Editing a nanobody against a Lachnospiraceae self-protective colicin-like immunity protein

Target, the self-protective colicin-like immunity protein from Lachnospiraceae, possibly a single domain of it: MYYDELVQLIEKVLNGDFEKKVLEQYMEETFDFEKIYDSDDELLTDVFFTLKHYLSGEEEVNKKEWLYLKKCLLGRCGYSMEEKMRVITE

Starting nanobody (VHH): EVQLVESGGGVVQPGGSLRLSCAASGFTISRYDMYWYRQAAGIERELIATILADGYTYYVDSVKGRFTISRDNSENTMYLQMNSLRAEDTGLYYCARLDSDDGTKLYWGQGTLVTVSS

Predicted complex (target, then binder):
């Protein structure tokens, strides 16, 4: 299900102790894109592609979004795109 | 205090091998992502190899297949085995640990010089 791996990646991003190209390659080798895409898990899909686009330089992501996604992965809040947008724009 | 000490550099002919060591103190090496960088004269330091805390390894294309990063947790030491050395591998080699406390500081060693010349 990849939740532990995704939390660890978000923590590296939040702490600033990473090289983007290393984490990009790690994601390509560790995650099965087809399995994620077929999962019907909106949280998993959002987190995976948010990390992928951030590490490639295609997207900027603020700290509030990372913190929200991490909370959801840890089971501390429910996920919805509407709630995410509300939290990250406050 | 966090300290990193590189050793094992020297002069070697093209095609030769060297093994670099990075002795760590003040922290447990297996809990951190660890890096090797190198710096040739007149250019910026470049990342060449990484070992993540979980054991995943990464290499840049120019060294892939020739260099091997590893660690010995009982010795609290990281290694870089360099095979099939080329003149362009000449430079000062550093090990590094990122500072995960606030993400603002890298810990670097003093570097060890590798010279590949005929």
């Amino acid at each position: 299900m990849y939740y532990d791996e995704l939390v660890q990646l978000i923590e590296k991003v939040l702490n600033g102790d990473f090289e983007k190209k290393v984490l990009e390659q790690y994601m390509e080798e560790t995650f099965d894109f087809e399995k994620i895409y077929d999962s019907d898990d909106e949280l998993l899909t959002d987190v995976f592609f948010t990390l992928k686009h951030y590490l490639s330089g295609e997207e900027e992501v603020n700290k509030k979004e990372w913190l929200y996604l991490k909370k959801c992965l840890l089971g501390r809040c429910g996920y919805s795109m509407e709630e995410k947008m509300r939290v990250i724009t406050e | 205090e966090v300290q990193l000490v590189e050793s094992g550099g020297g002069v070697v002919q093209p095609g030769g091998s060297l093994r670099l060591s990075c002795a760590a103190s003040g922290f447990t090496i297996s809990r951190y992502d660890m890096y090797w960088y190198r710096q040739a004269a007149g250019i910026e330091r470049e990342l060449i190899a990484t070992i993540l805390a979980d054991g995943y390894t990464y290499y840049v294309d120019s060294v892939k297949g020739r260099f091997t990063i590893s660690r010995d947790n009982s010795e609290n030491t990281m290694y870089l085995q360099m095979n099939s050395l080329r003149a362009e591998d000449t430079g000062l080699y550093y090990c590094a640990r990122l500072d995960s406390d606030d993400g603002t500081k890298l810990y670097w060693g003093q570097g060890t010089l590798v010279t590949v010349s005929s």

The site on the target combined a loop, G16 to E19, with helical residues including K12, K21, V22, L23, Q25, Y26 and E29. It thus offered charged groups alongside a patch of nonpolar and aromatic surface. Numbering is sequential along each chain and follows no antibody scheme. All structures here were computed rather than measured, so read every effect on binding as a prediction.

In the starting binder's CDR1, D33 formed a salt bridge with target K12, and Y35 lay against target E19. From the framework, Y37 hydrogen-bonded to target E19, while L47 touched target E19 and K21. CDR2 residues T50, L52, Y56 and Y58 covered the target's helical surface from K21 to E29, and L98 in CDR3 rested on target D17 and F18. Each trial applied edits to the parent, meaning the best binder design up to that point.

1. L52I/Y56V/D102S was predicted to weaken binding greatly. In the parent, L52 and Y56 both lay against target Y26, and Y56 also hydrogen-bonded to that residue's backbone and to target E29. Valine has neither the reach nor the hydroxyl of tyrosine, a plausible cause of the loss. The variant could not be placed reliably on the target, so its own contacts were unknown.

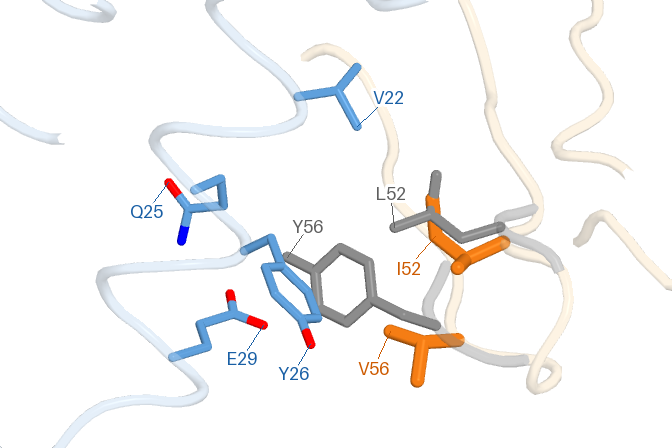
Y56V and L52I laid onto the parent's pose near target V22, Q25, Y26 and E29, with old side chains in gray, new ones in orange and target residues in blue. The close-ups each come from a single predicted structure, whose polar contacts are dashed; the discussion ignores those that don't recur across predictions.

2. With D33I/Y56N, predicted binding was sharply reduced. Isoleucine removed the charge that paired with target K12, and asparagine, though polar, offered no ring to cover target Y26. No dependable bound model emerged, and either edit could have been responsible.

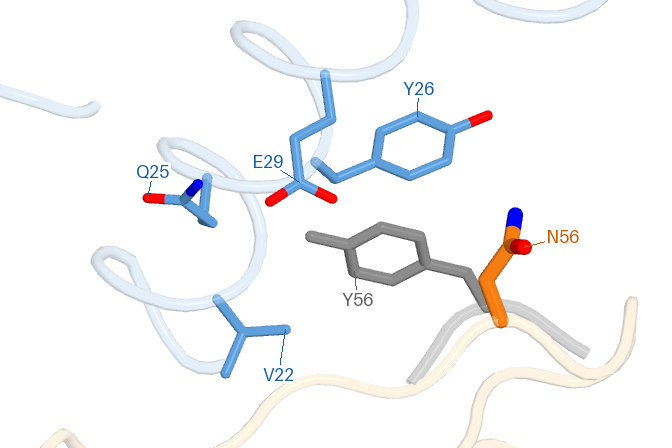
Y56N overlaid on the parent's pose, beside target Q25, Y26 and E29.

3. Y35S/G103R was predicted to be very damaging. Binder Y35 had leaned on target E19, while binder G103 had only grazed target N15 and G16. Serine may have left a gap and arginine may have crowded the target loop, but the variant's position was too uncertain to tell.

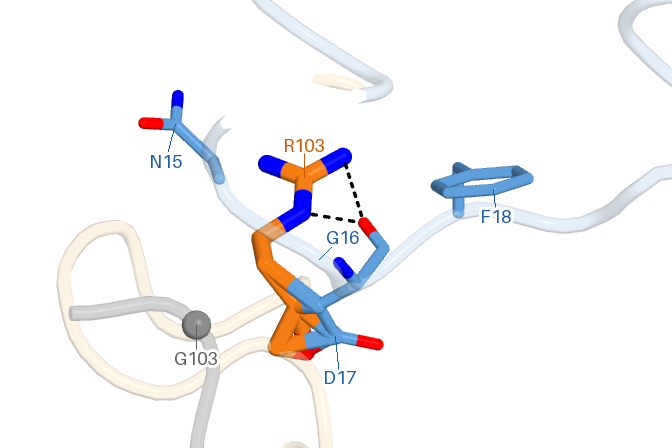
G103R beside target N15, G16, D17 and F18.

4. Y56V/G103T was predicted to impair binding severely. As in trial 1, the binder gave up the ring that met target Y26 and E29, and it found no clear binding position. The same result with a different companion edit cast suspicion on Y56V, although threonine could also have restricted a CDR3 backbone that glycine left flexible.

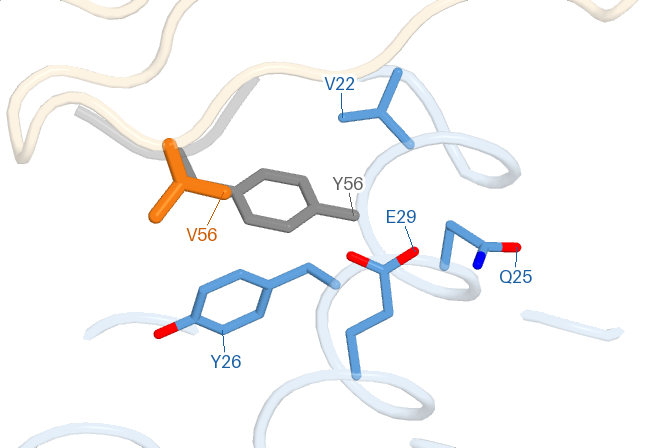
Y56V superimposed on the parent's pose, with target V22, Q25, Y26 and E29.

5. Predicted binding was greatly reduced by D33E/D54W. Glutamate kept the charge facing target K12 but moved it farther out, and tryptophan added bulk where binder D54 had just brushed target Y26. Without a reliable complex, a misaligned salt bridge could not be distinguished from crowding.

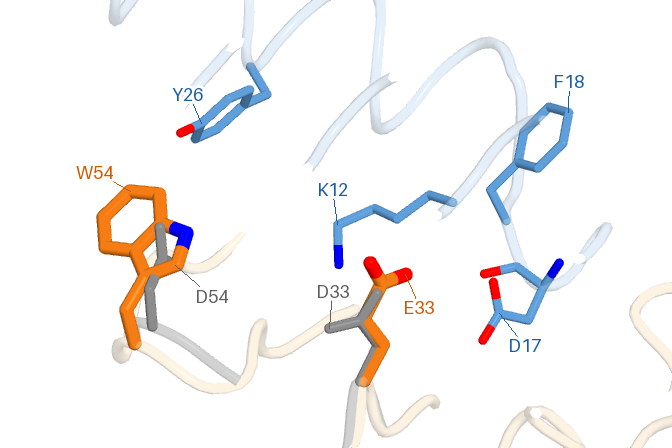
D33E and D54W laid onto the parent's pose, with target K12, D17, F18 and Y26.

6. Y56F/G103Q was predicted to weaken binding markedly. Phenylalanine preserved the ring but lacked the hydroxyl for a side-chain hydrogen bond to target E29. A ring alone may therefore have been insufficient, though the binding geometry was unresolved and the loss of binder G103 was an equally possible cause.

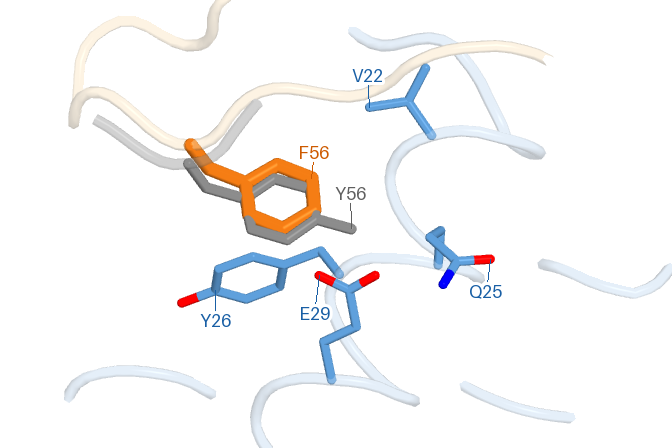
Y56F with target V22, Q25, Y26 and E29.

7. Y58H/L98T was predicted to be highly damaging. Binder Y58 had spanned target K21, V22 and Q25, and binder L98 had covered target D17 and F18. Both replacements were smaller and more polar, which probably thinned the packing on helix and loop together. The model gave no trustworthy new contacts.

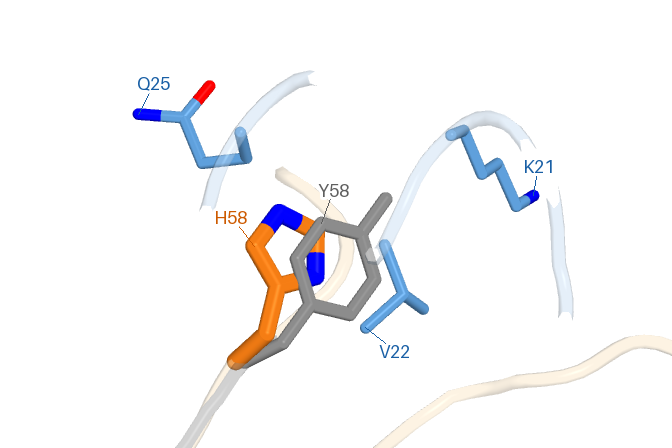
Y58H overlaid on the parent's pose, next to target K21, V22 and Q25.

8. For T50S/Y58A, predicted binding was again much reduced. Both original side chains had touched target V22, so removing a methyl group from one and the ring from the other likely left that nonpolar spot poorly covered. The variant had no convincing placement, and the starting design remained the parent.

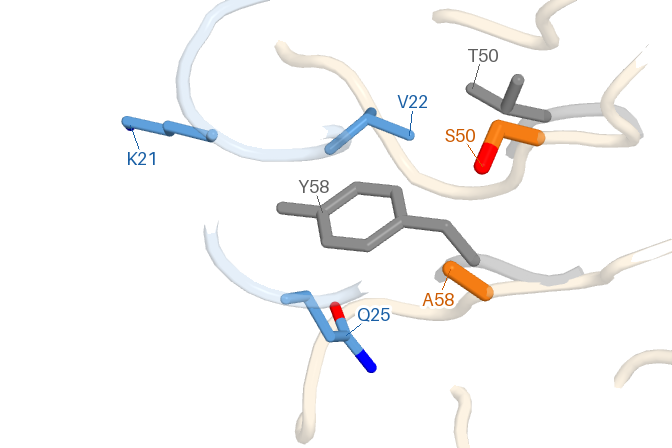
Y58A and T50S near target K21, V22 and Q25.

9. L52M/D54N was predicted to improve binding. Binder M52 kept leucine's contact with target Y26 and also reached target V22, as a longer, unbranched side chain can. Binder N54 hydrogen-bonded to target Y26, which the aspartate had hardly met, and binder Y56 gained a hydrogen bond to target Q25. Either edit might have supplied the benefit, and both were carried into the new parent.

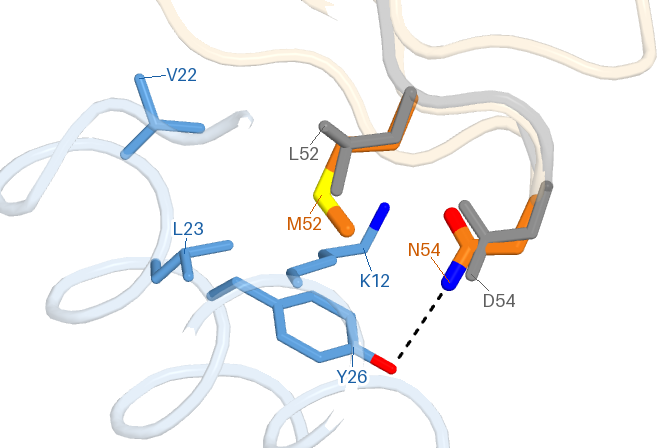
L52M and D54N with target K12, V22, L23 and Y26.

10. L98F/D102G was predicted to strengthen binding. In this parent, L98 lay against only target D17, whereas the broader F98 ring spread across target D17, F18 and E19. Binder D102 had made no consistent contact, and the glycine merely skimmed target N15. A close approach between binder D99 and target D17, both negative, also disappeared. Fuller packing and less repulsion near the acidic loop may both have helped, and the pair was kept.

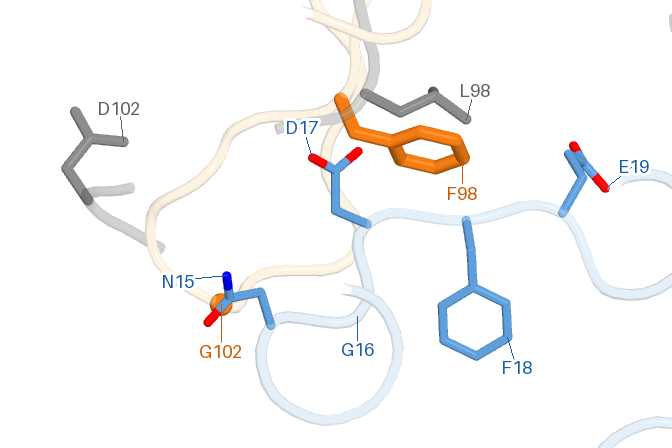
L98F and D102G along the target segment from N15 to E19.

11. Y56K/S100H was predicted to impair binding greatly. The parent's Y56 hydrogen-bonded to target Q25 and E29 while resting on Y26. Lysine might in principle pair with that glutamate, but its flexible chain cannot reproduce a flat ring. Histidine also enlarged a binder residue that lightly touched target N15. No reliable arrangement was found to separate these effects.

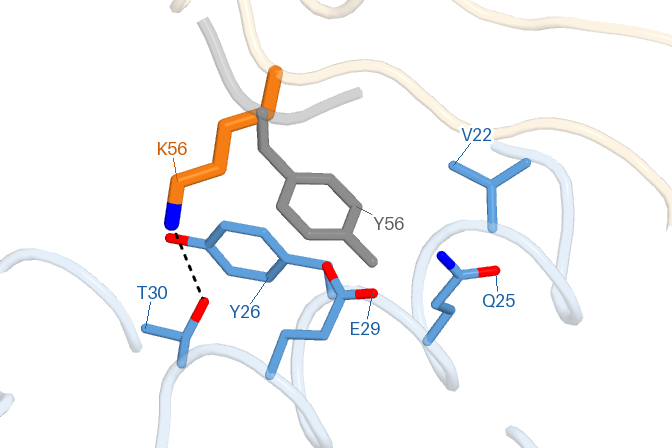
Y56K among target V22, Q25, Y26, E29 and T30.

12. With Y35A/Y56P/Y59F, predicted binding was severely reduced. Alanine removed the ring against target E19, and proline removed the one against target Y26 while constraining the CDR2 backbone. Binder Y59 had no persistent target contact, making its edit the least likely cause, although the variant's bound position remained undetermined.

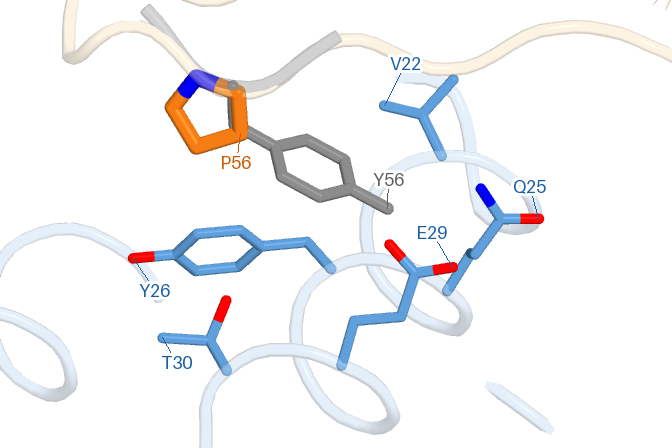
Y56P laid onto the parent's pose, near target Q25, Y26, E29 and T30.

13. D33Y/Y35F/T50L was predicted to be strongly damaging. The edits took away the acid paired with target K12, removed a hydroxyl from the ring beside target E19 and put a larger side chain where threonine had met target V22. Lost charge pairing and crowding were both plausible, but the modeled complex was too doubtful to confirm either.

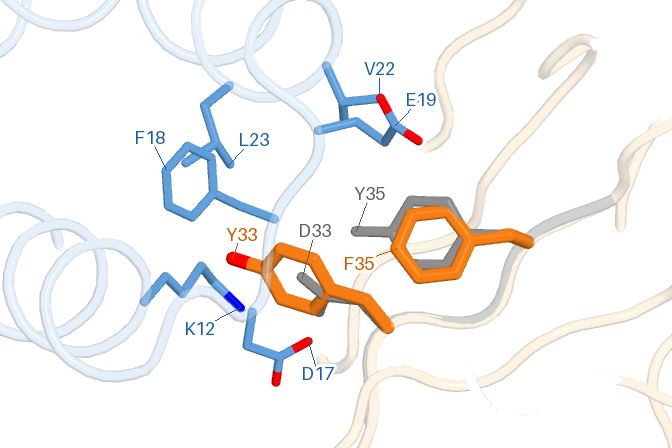
D33Y and Y35F superimposed on the parent's pose, with target K12, F18, E19 and V22.

14. T104D/K105R/L106Y was predicted to be advantageous. None of these binder positions had held a steady contact before. Now R105 formed a salt bridge with target E19 and a hydrogen bond to the backbone of target F18, and Y106 hydrogen-bonded to target E19. Arginine's broad, hydrogen-donating tip and tyrosine's hydroxyl both suit a carboxylate, which probably explained the gain, as D104 still made no lasting contact. Elsewhere, binder S100 gained a hydrogen bond to target D17, and binder F98 lost its contact with target E19. All three edits entered the parent.

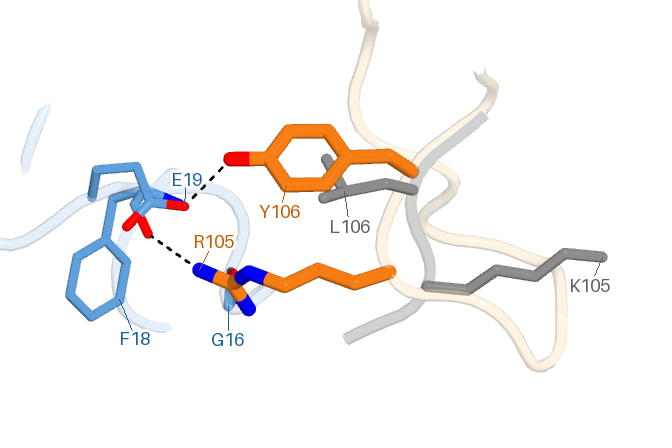
K105R and L106Y beside target G16, F18 and E19.

15. D33L/F98S/R105Y was predicted to weaken binding drastically. The binder lost the charges that paired with target K12 and E19, together with the ring over target D17 and F18. It could no longer be positioned with confidence, and so many simultaneous losses said little about any single position.

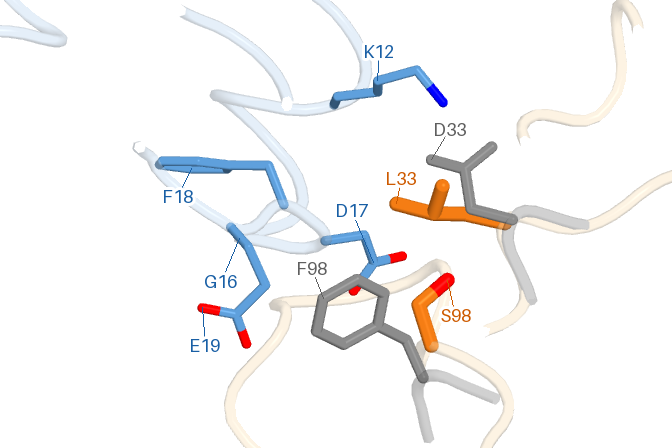
D33L and F98S overlaid on the parent's pose, with target K12, D17, F18 and E19.

16. Predicted binding was heavily reduced by Y35G/Y59Q. Binder Y35 had pressed against target E19 and binder Y59 had just grazed target Q25, but neither replacement held a contact. In addition, binder F98 came away from target D17 and F18, and binder R105 lost its hydrogen bond to the target F18 backbone. This suggested that the Y35 ring helped to seat CDR3 on the loop, although that edit was not tested alone.

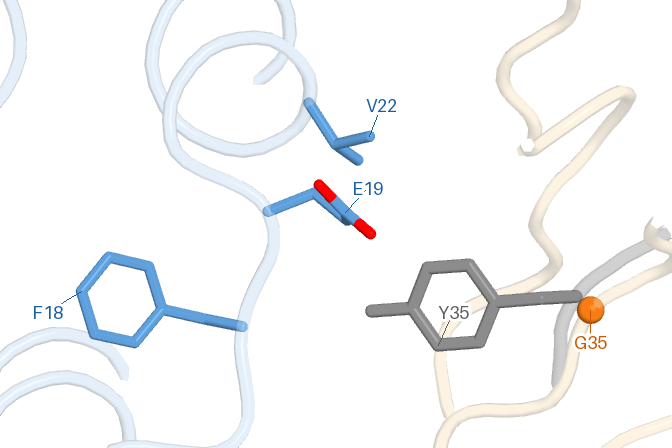
Y35G near target F18, E19 and V22.

17. D33R/F98Y was predicted to impair binding sharply. Arginine put a positive charge where aspartate had paired with target K12, inviting repulsion. Tyrosine added a hydroxyl to the ring on target D17 and F18, which can be costly if buried without a partner. Charge reversal seemed the simpler explanation, but there was no credible bound structure to check it against.

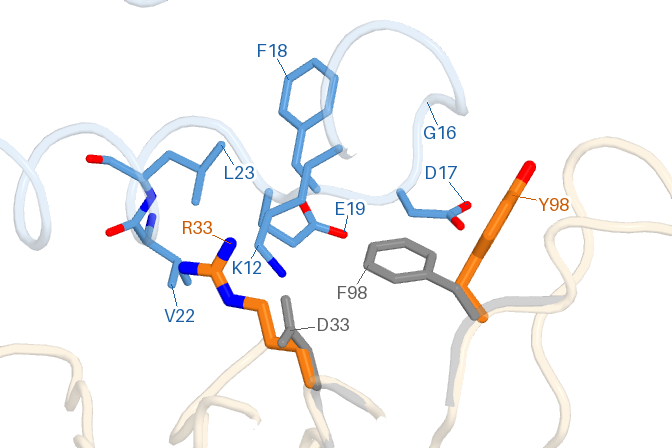
D33R and F98Y laid onto the parent's pose, near target K12, D17, F18 and E19.

18. D33G/S100R was predicted to be severely damaging. Glycine could not bridge to target K12, and arginine replaced the small serine that had hydrogen-bonded to target D17. Any attraction between arginine and that aspartate apparently failed to compensate, and the model did not settle on a binding mode.

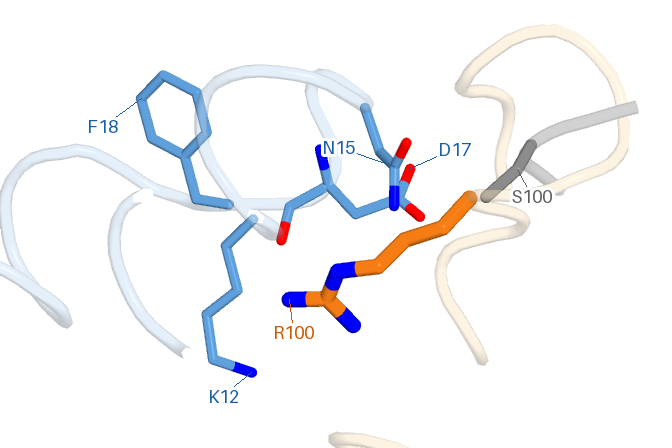
S100R superimposed on the parent's pose, with target K12, N15, D17 and F18.

19. With Y56G/F98L, predicted binding was greatly reduced. Binder G56 retained none of the tyrosine's contacts with target Q25, Y26 and E29, and the restored L98 touched target D17 but not F18. The hydrogen bonds from binder Y37 to target E19 and from binder N54 to target Y26 also vanished, suggesting that the interface had loosened beyond the edited positions. The parent was retained.

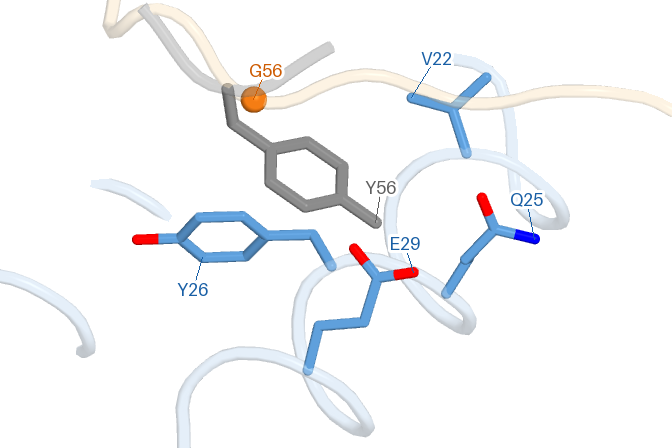
Y56G with target V22, Q25, Y26 and E29.

The best design overall came from trial 14 and carried L52M/D54N/L98F/D102G/T104D/K105R/L106Y. Its predicted binding was greatly improved over the start, and its interface was modeled with confidence.

Final nanobody: EVQLVESGGGVVQPGGSLRLSCAASGFTISRYDMYWYRQAAGIERELIATIMANGYTYYVDSVKGRFTISRDNSENTMYLQMNSLRAEDTGLYYCARFDSDGGDRYYWGQGTLVTVSS

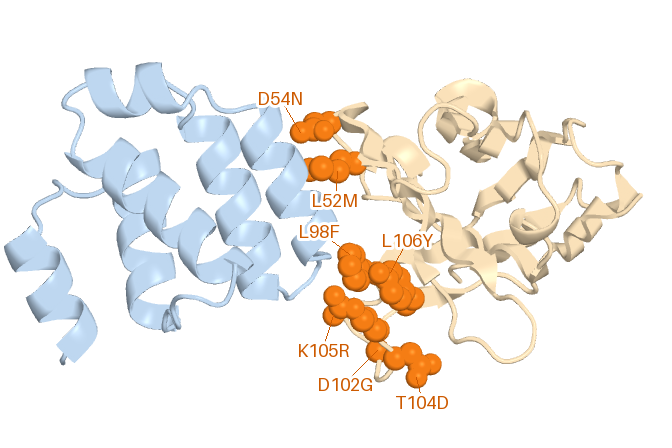
The whole final complex, with the target in pale blue, the binder in pale orange and side chains that differ from the start as orange spheres.

On the target's helical surface, the predictions favored broad packing with hydrogen bonds alongside. That meant tyrosine at binder position 56 against target Q25, Y26 and E29, and tyrosine at 58 over target K21, V22 and Q25. These were accompanied by a compact threonine at 50 on target V22, a flexible methionine at 52 reaching target V22, L23 and Y26, and a neutral amide at 54 bonded to target Y26.

Around the target's acidic loop, they favored aromatic rings and hydrogen-bond donors. Binder F98 covered target D17 and F18, the small binder S100 bonded to target D17, and binder Y35, Y37, R105 and Y106 gathered around target E19. Binder D33 supplied a short acidic partner for target K12.

The predictions argued against replacing binder D33, Y35, Y56 or Y58, even with similar residues, and against a small polar residue at binder position 98. Changes to binder T50, Y59, S100 and G103 also fared poorly, but always accompanied an edit at one of those four positions. Because every trial combined edits, these preferences are inferences, best supported at binder positions 33, 35 and 56, where varied replacements all came with much weaker predicted binding.